Mutations in a minibinder for a DUF3253 domain-containing protein

The target is a DUF3253 domain-containing protein from Micrococcaceae.

Target sequence: MGERIRATIRSLLSHRANTSICPSDVARIVGGPDEGWRKCMGQVRQIAAALAVQGEVVATQNGEPVEADGVKGPIRIRRRHPGE

Starting minibinder: MSELDRRFFELFLRYSEEEIERLSPEEREEARRKIEELLSWYRQGILEPAGGDIYDEISELPDPIFEALEKARNRAAARVEAEAAAA

Predicted starting complex, target first:
Amino acid sequence: MGERIRATIRSLLSHRANTSICPSDVARIVGGPDEGWRKCMGQVRQIAAALAVQGEVVATQNGEPVEADGVKGPIRIRRRHPGE
Amino acid sequence: MSELDRRFFELFLRYSEEEIERLSPEEREEARRKIEELLSWYRQGILEPAGGDIYDEISELPDPIFEALEKARNRAAARVEAEAAAA
Repeated sequence: MGERIRATIRSLLSHRANTSICPSDVARIVGGPDEGWRKCMGQVRQIAAALAVQGEVVATQNGEPVEADGVKGPIRIRRRHPGE
Repeated sequence: MSELDRRFFELFLRYSEEEIERLSPEEREEARRKIEELLSWYRQGILEPAGGDIYDEISELPDPIFEALEKARNRAAARVEAEAAAA
């Protein structure tokens, strides 16, 4: 499951420069369009947070970097830009 | 915030009140607390109602509440799309 989530995040972010995605975009691809995707949401946020610690992605809220696994409310996930 | 986003969220709030009527009192109370959170984030400018944000925020709710709010969101999306096509 985790490898599929990481691969999906990387795939979605690689398609366009400046792409940002939300956790459910990832979950719906990995878990499917039915109730399966809801079960993936916690792991998606955890893996996004781990990728952020590794320096691969940035989780944002209202454009500002946040801890993906520790904030309330909507977040986005994007590629880390050079110089960050 | 776009006019379409504003229209979408207004419809979502209206349909949510309709959809939660069939829930138990306890489920309705929980649904209303979530709706208030969504409204708060919308007013702060951090919720994009037409994207995945509503799905993200309702995904962990008990199934009856999730299903009601998901239906409301989908009804709002369909209505906004129909209005845009007619313009």

All structures and binding outcomes here are computed predictions, with no affinity measurements behind them.

Trial 1. Y55F, D56Y, E57K and E60T together make predicted affinity fall steeply from that of the starting design. In that design, binder Asp56 lies against target Cys22, Pro23, Ser24 and Met41 and hydrogen-bonds to the side chain and backbone of Ser24. Its neighbour Tyr55 rests on target Trp37. A tyrosine may be too large for the place Asp56 fills, but the variant has no reliable pose in which to check this.

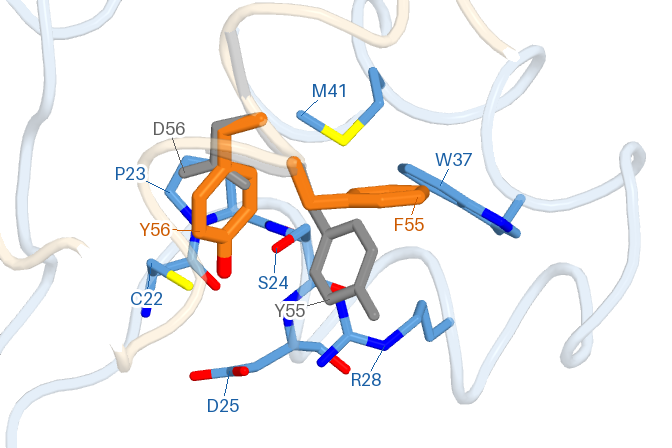
D56Y and Y55F, overlaid on the earlier pose near target Ser24, Trp37 and Met41, with old side chains gray, new ones orange and target residues blue. Throughout, dashed lines are the polar contacts of just the one model drawn; only those that persist from model to model count as bonds in the text.

Trial 2. With L47F, Y55F, E60T and L61K, the starting design is predicted to bind far more weakly. Binder Leu47 ordinarily meets target Pro74, and the backbone of binder Leu61 hydrogen-bonds to target Arg38. The new arrangement is uncertain, though a lysine so close to an arginine could be repelled.

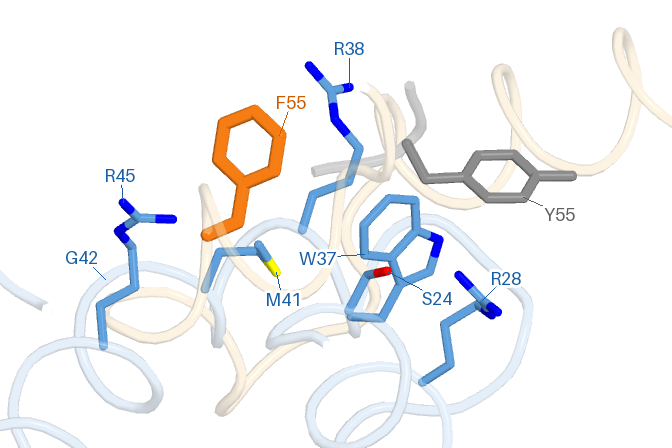
Y55F, overlaid on the earlier pose near target Arg28 and Trp37.

Trial 3. The pair G52V and F66L ranks far lower than the starting design. Binder Gly52 forms a backbone hydrogen bond with target Ser24, an approach that a branched valine might obstruct. Binder Phe66 lies against target Trp37 and Arg38, where leucine would offer no aromatic face. Either could matter, as the variant cannot be placed with confidence.

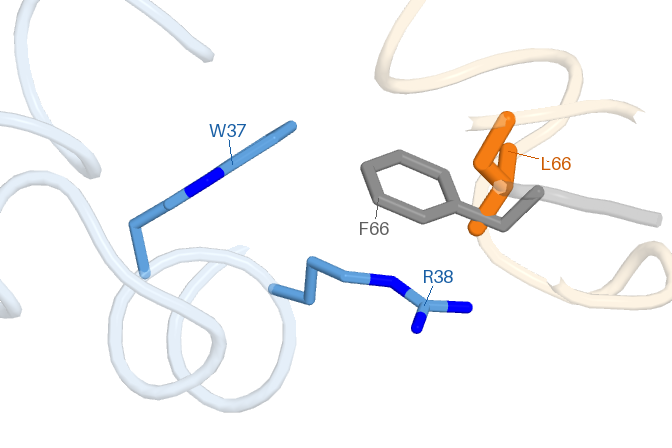
F66L, overlaid on the earlier pose beside target Trp37 and Arg38.

Trial 4. I46L, E48D, E57Y and D63S are predicted to diminish binding greatly. The starting design has salt bridges from binder Glu48 to target Arg76 and from binder Asp63 to target Arg38. The mutations shorten the first acid and remove the second, while reshaping binder Ile46, which contacts target Gln61, Asn62 and Pro74. Weaker charge pairing is a plausible cause, although no dependable pose emerges.

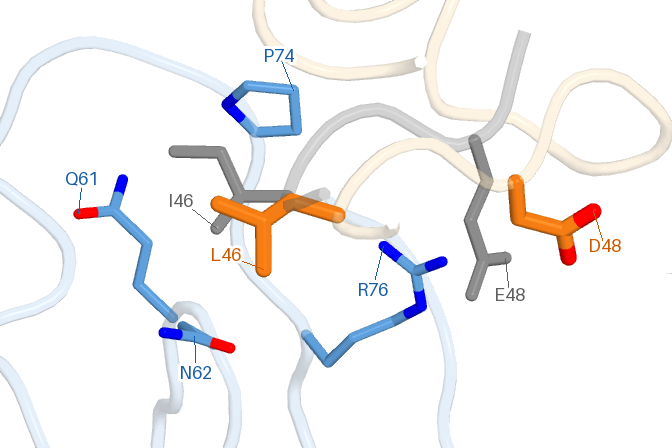
I46L and E48D beside target Gln61, Asn62, Pro74 and Arg76.

Trial 5. Predicted affinity falls sharply with Q44H and P62L. Binder Gln44 only grazes target Asn62, and binder Pro62 only grazes target Arg38, so the old contacts do not explain the loss, and the new ones are unresolved. Proline restricts the backbone, and replacing it may loosen the loop that presents binder Leu61.

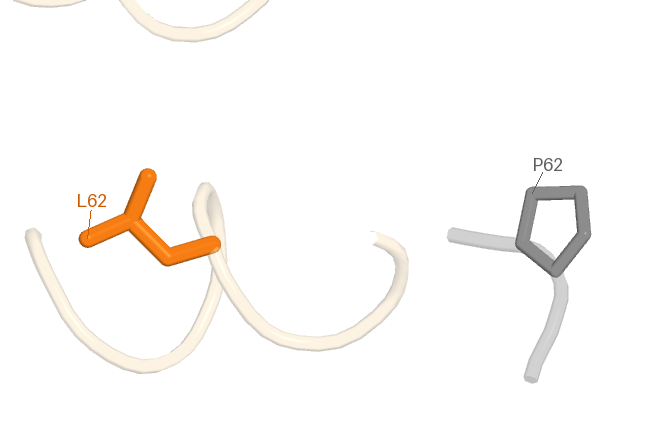
P62L, overlaid on the earlier pose, with no target residue near enough to be drawn.

Trial 6. Combining I46Y, E48Q, D56Q and L61P gives a design that ranks much lower. The glutamines remove the charge that pairs with target Arg76 and lengthen the side chain that bonds to target Ser24. Proline might also distort the binder backbone where it meets target Arg38. The complex is too uncertain to tell these effects apart.

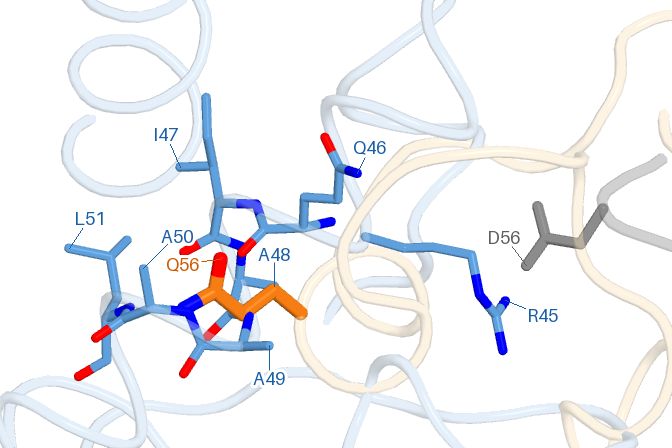
D56Q, overlaid on the earlier pose, with target residues Arg45 through Leu51.

Trial 7. With I46V, E48D, D56E and S59G, predicted binding is greatly reduced. Both acids keep their charge but change their reach, which may misalign them with target Arg76 and Ser24. Valine and glycine also trim side chains that touch target Pro74 and Trp37, respectively. No trustworthy pose shows which change matters.

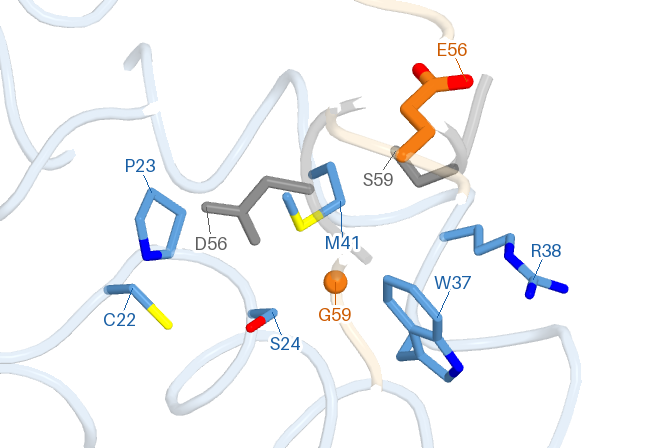
D56E and S59G near target Ser24, Trp37, Arg38 and Met41.

Trial 8. A variant carrying I46R, Y55K, L61R and D63G is predicted to bind much more weakly. It gains basic side chains and loses the acid that pairs with target Arg38, while lysine replaces the ring against target Trp37. Its placement is unreliable, but repulsion from this arginine-rich surface is a reasonable inference.

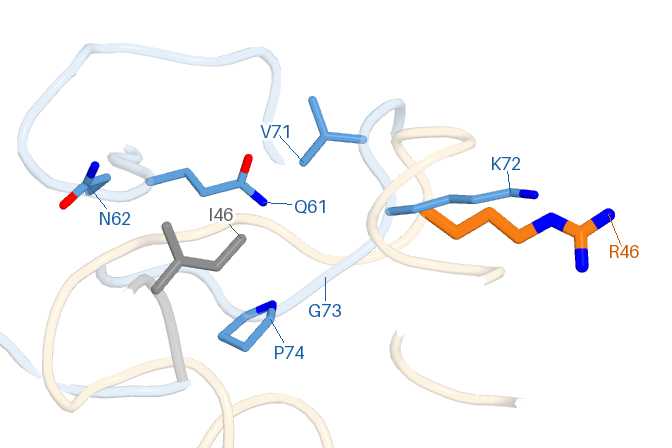
I46R, overlaid on the earlier pose near target Gln61, Asn62, Lys72 and Pro74.

Trial 9. E48D, D56Y, S59I and F66L lower predicted affinity by a wide margin. Three of these have already appeared in weaker variants, and the new isoleucine adds bulk where binder Ser59 sits close to target Trp37 and Arg38. Crowding there or at target Ser24 is possible, though the model settles on no convincing complex.

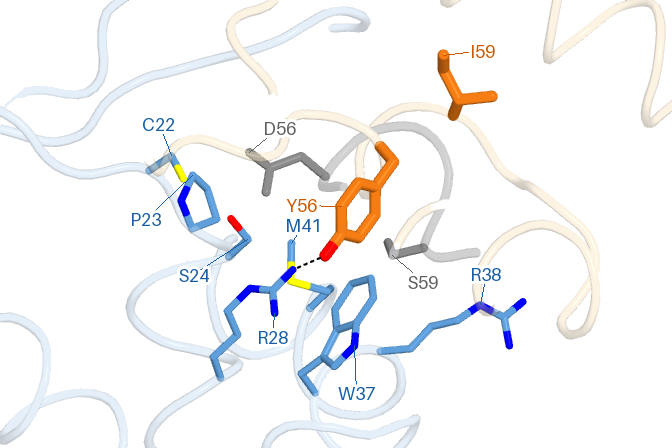
D56Y and S59I near target Pro23, Ser24, Trp37 and Arg38.

Trial 10. The set E48A, E57R, D63E and F66Y ranks lower than the starting design, which remains the best design so far. Alanine cannot form the salt bridge to target Arg76, and arginine reverses the charge of binder Glu57 beside target Gly73. These changes seem more disruptive than the conservative ones at binder positions 63 and 66, but the uncertain pose leaves that open.

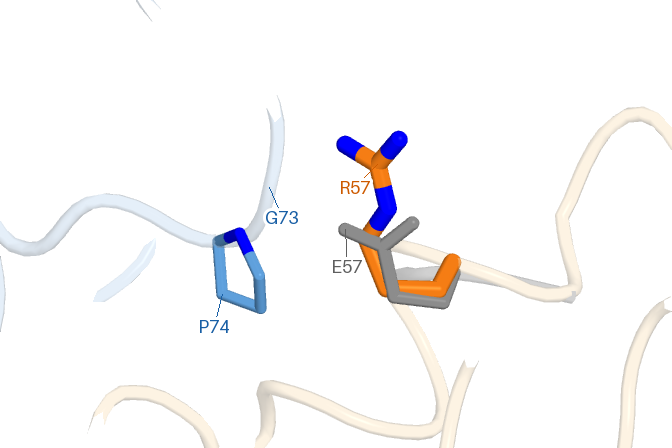
E57R beside target Gly73 and Pro74.

Trial 11. With D56S and F66W, predicted affinity rises. Binder Ser56 keeps the hydrogen bonding to the side chain and backbone of target Ser24. It gives up the aspartate's contacts with target Cys22, Pro23 and Met41 and gains a backbone hydrogen bond with target Arg45. Binder Trp66 meets target Trp37 and Arg38 as phenylalanine did, but with a larger ring system. A compact hydroxyl may fit more easily, or the indole may cover more surface; the trial cannot separate the two. Both mutations are carried forward.

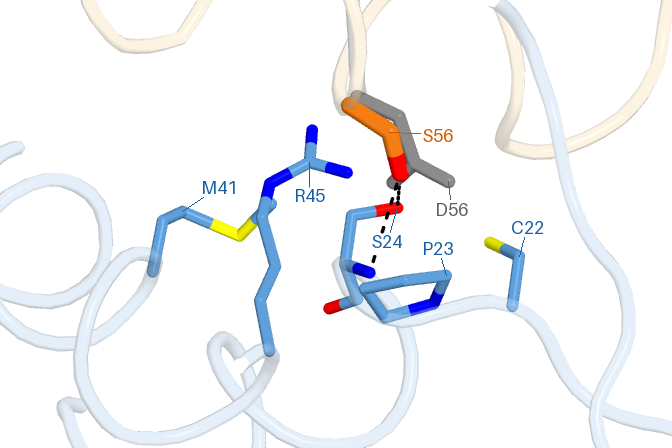
D56S among target Cys22, Pro23, Ser24, Met41 and Arg45.

Trial 12. Adding A50T, G51E, E57M and S59G to the best design so far is predicted to boost binding greatly. Binder Glu51 lies along target Arg28 and forms a salt bridge with it, where glycine had no steady contact. Binder Thr50 only brushes target Arg76. Binder Met57 keeps the contacts with target Gly73 and Pro74, a patch that plausibly suits a nonpolar chain, but loses the salt bridge to target Arg45 that Glu57 made after trial 11. Binder Gly59 retains its backbone hydrogen bond to target Arg38 while giving up contact with target Trp37 and Met41.

Elsewhere, binder Asp53 trades target Pro74 for Cys22, binder Tyr55 regains contact with target Trp37, and binder Ser56 loses its bond to target Arg45. The new salt bridge is an attractive explanation, but no mutation is tested alone, and S59G was also part of the much weaker variant in trial 7. All four are carried forward.

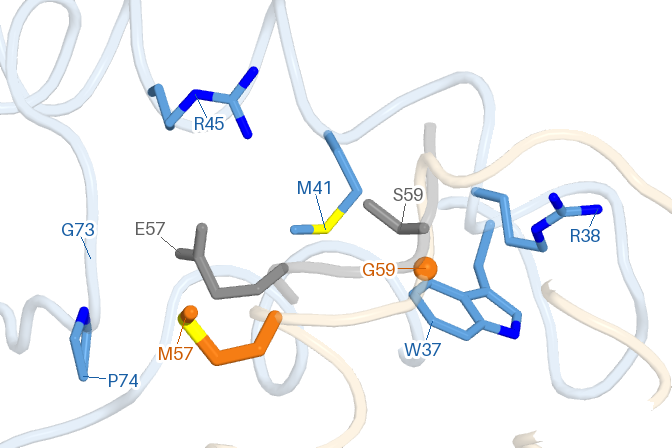
E57M and S59G near target Trp37, Arg38, Arg45, Gly73 and Pro74.

Trial 13. T50R and E51D leave predicted binding far below that of the best design so far. The shorter aspartate may not reach target Arg28 as binder Glu51 does, and the new arginine brings positive charge to a position next to target Arg76. Neither idea can be confirmed from the doubtful pose.

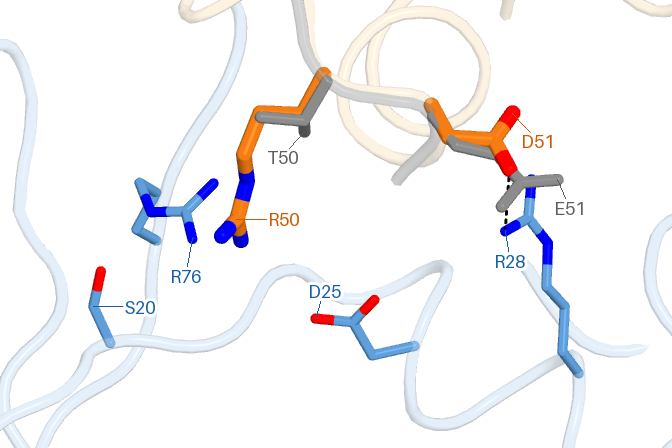
E51D and T50R near target Asp25, Arg28 and Arg76.

Trial 14. S56D and W66F, which restore two starting residues, are predicted to diminish binding substantially. Binder Asp56 still hydrogen-bonds to target Ser24 and also touches target Pro23, while binder Asp53 loses target Cys22. Binder Phe66 still meets target Trp37 and Arg38. In the best design so far, however, Trp66 also contacts and hydrogen-bonds to target Glu35, and phenylalanine, lacking the indole NH, loses both interactions. The result supports Ser56 and Trp66 as a pair without showing which contributes more.

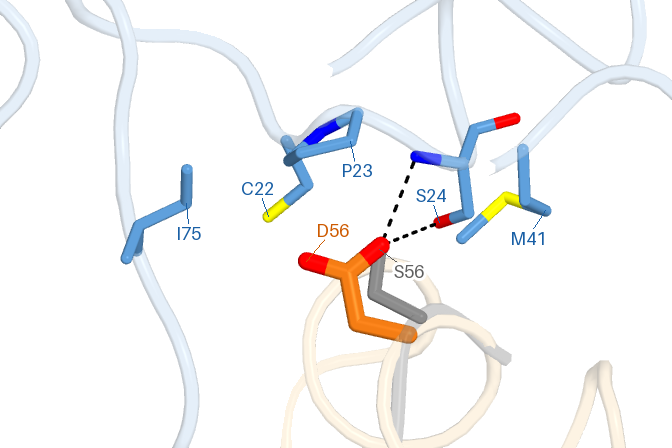
S56D among target Cys22, Pro23, Ser24 and Met41.

Trial 15. Predicted affinity falls a long way with D53E and Y55Q. Binder Asp53 touches target Cys22 while pairing with target Arg76, a fit that a longer acid may upset. Binder Tyr55 lies against target Arg28 and Trp37, both natural partners for an aromatic ring, which glutamine lacks. The variant's own contacts cannot be read reliably.

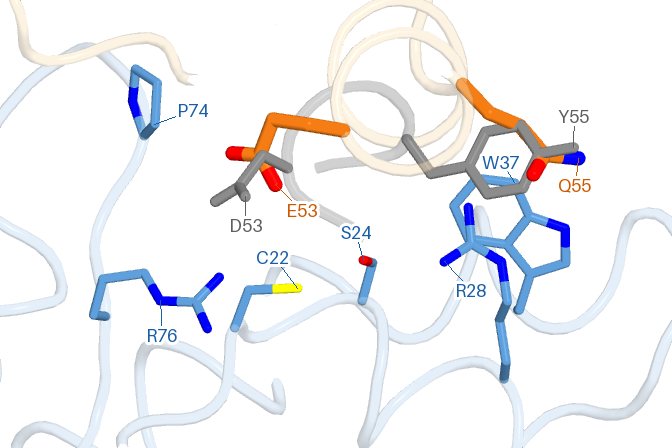
Y55Q and D53E near target Cys22, Arg28, Trp37 and Arg76.

Trial 16. The combination E37G, E60L, P62G and D63Q ranks far lower. In the best design so far, binder Glu60 rests against target Met41 and forms a salt bridge with target Arg45, while binder Asp63 pairs with target Arg38. Both charges disappear. The glycines, at positions with little or no target contact, may also make the binder more flexible. No firm pose is found.

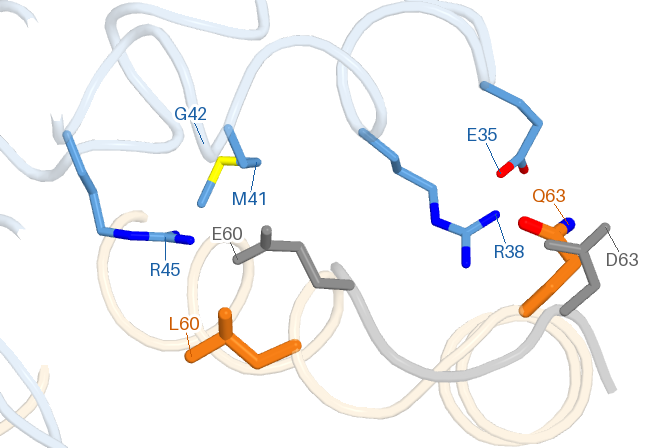
E60L and D63Q, overlaid on the earlier pose near target Arg38, Met41 and Arg45.

Trial 17. With E51D, M57R, E60R and L61Y, the binder is predicted to bind far more weakly. Arginine replaces both the acid paired with target Arg45 and the methionine against target Gly73 and Pro74, and the acid facing target Arg28 is shortened. Charge repulsion is a likely contributor, although the modelled complex is unreliable.

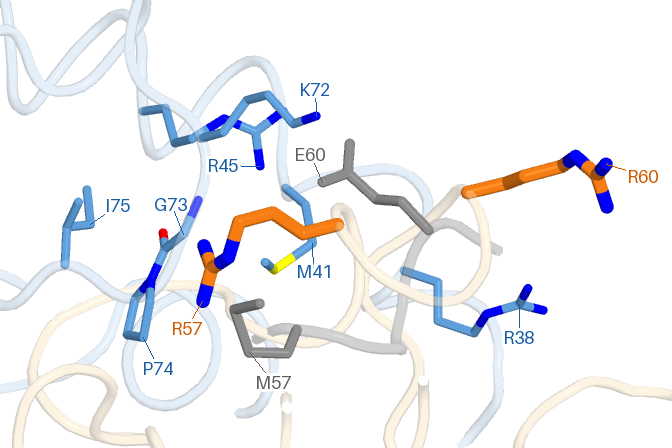
M57R and E60R, overlaid on the earlier pose near target Arg45, Gly73 and Pro74.

Trial 18. Predicted binding is much reduced by I46T, L47K, E51S and S56A. Polar residues replace the hydrophobic pair against target Pro74, serine cannot form the salt bridge to target Arg28, and alanine has no hydroxyl to offer target Ser24. Small size alone may not suffice at binder position 56, but with so many changes and no clear pose, this remains a conjecture.

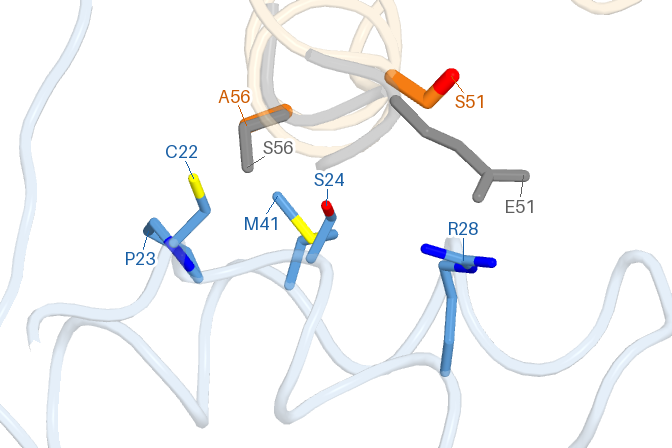
S56A and E51S, overlaid on the earlier pose near target Ser24 and Arg28.

Trial 19. E51D with G59Q ranks well below the best design so far, by a large margin. Binder Gly59 bonds to target Arg38 through its backbone, and a glutamine side chain could crowd that approach. Aspartate at binder position 51 again accompanies a steep loss, consistent with needing glutamate's reach to target Arg28, though it is never changed alone. This variant also lacks a credible pose.

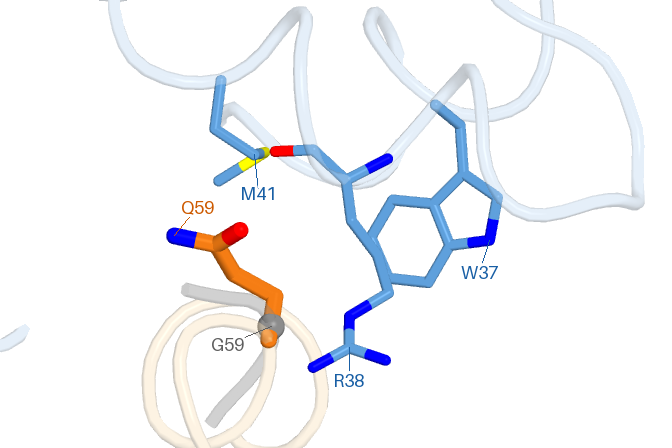
G59Q beside target Trp37, Arg38 and Met41.

The best design overall is the one from trial 12, carrying A50T, G51E, D56S, E57M, S59G and F66W. It ranks far higher than the starting design, and its interface is predicted with confidence.

Final sequence: MSELDRRFFELFLRYSEEEIERLSPEEREEARRKIEELLSWYRQGILEPTEGDIYSMIGELPDPIWEALEKARNRAAARVEAEAAAA

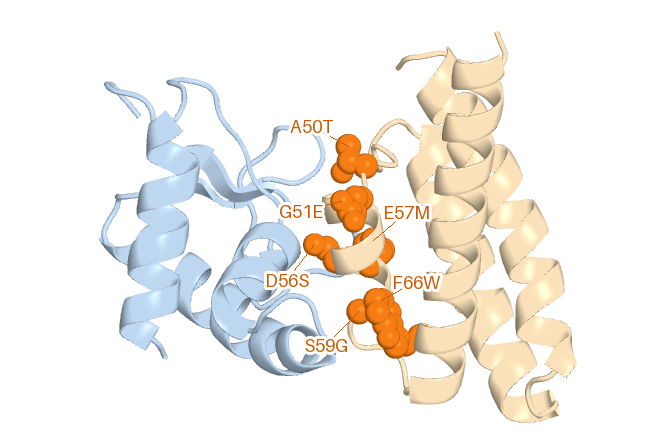
The final complex, with the target pale blue, the binder pale orange and side chains that differ from the start as orange spheres.

The predictions favor a binder that meets this target's arginines with acids: Glu48 and Asp53 for target Arg76, Glu51 for target Arg28, Glu60 for target Arg45 and Asp63 for target Arg38. They also favor nonpolar cover around target Gly73 and Pro74, supplied by binder Trp41, Ile46, Leu47 and Met57. Aromatic side chains at binder positions 55 and 66 flank target Trp37, with Trp66 also donating a hydrogen bond to target Glu35.

Where the chains come close, the favored binder residues are small: Gly52 and the hydroxyl-bearing Ser56 at target Ser24, and Gly59, whose backbone joins that of Leu61 in bonding to target Arg38. Because the mutations come in groups, these preferences are inferences about each position. Taken together, the predictions argue against adding positive charge to the binding face, removing or resizing the paired acids, giving up the aromatic rings, or putting bulky side chains at binder positions 52, 56 and 59.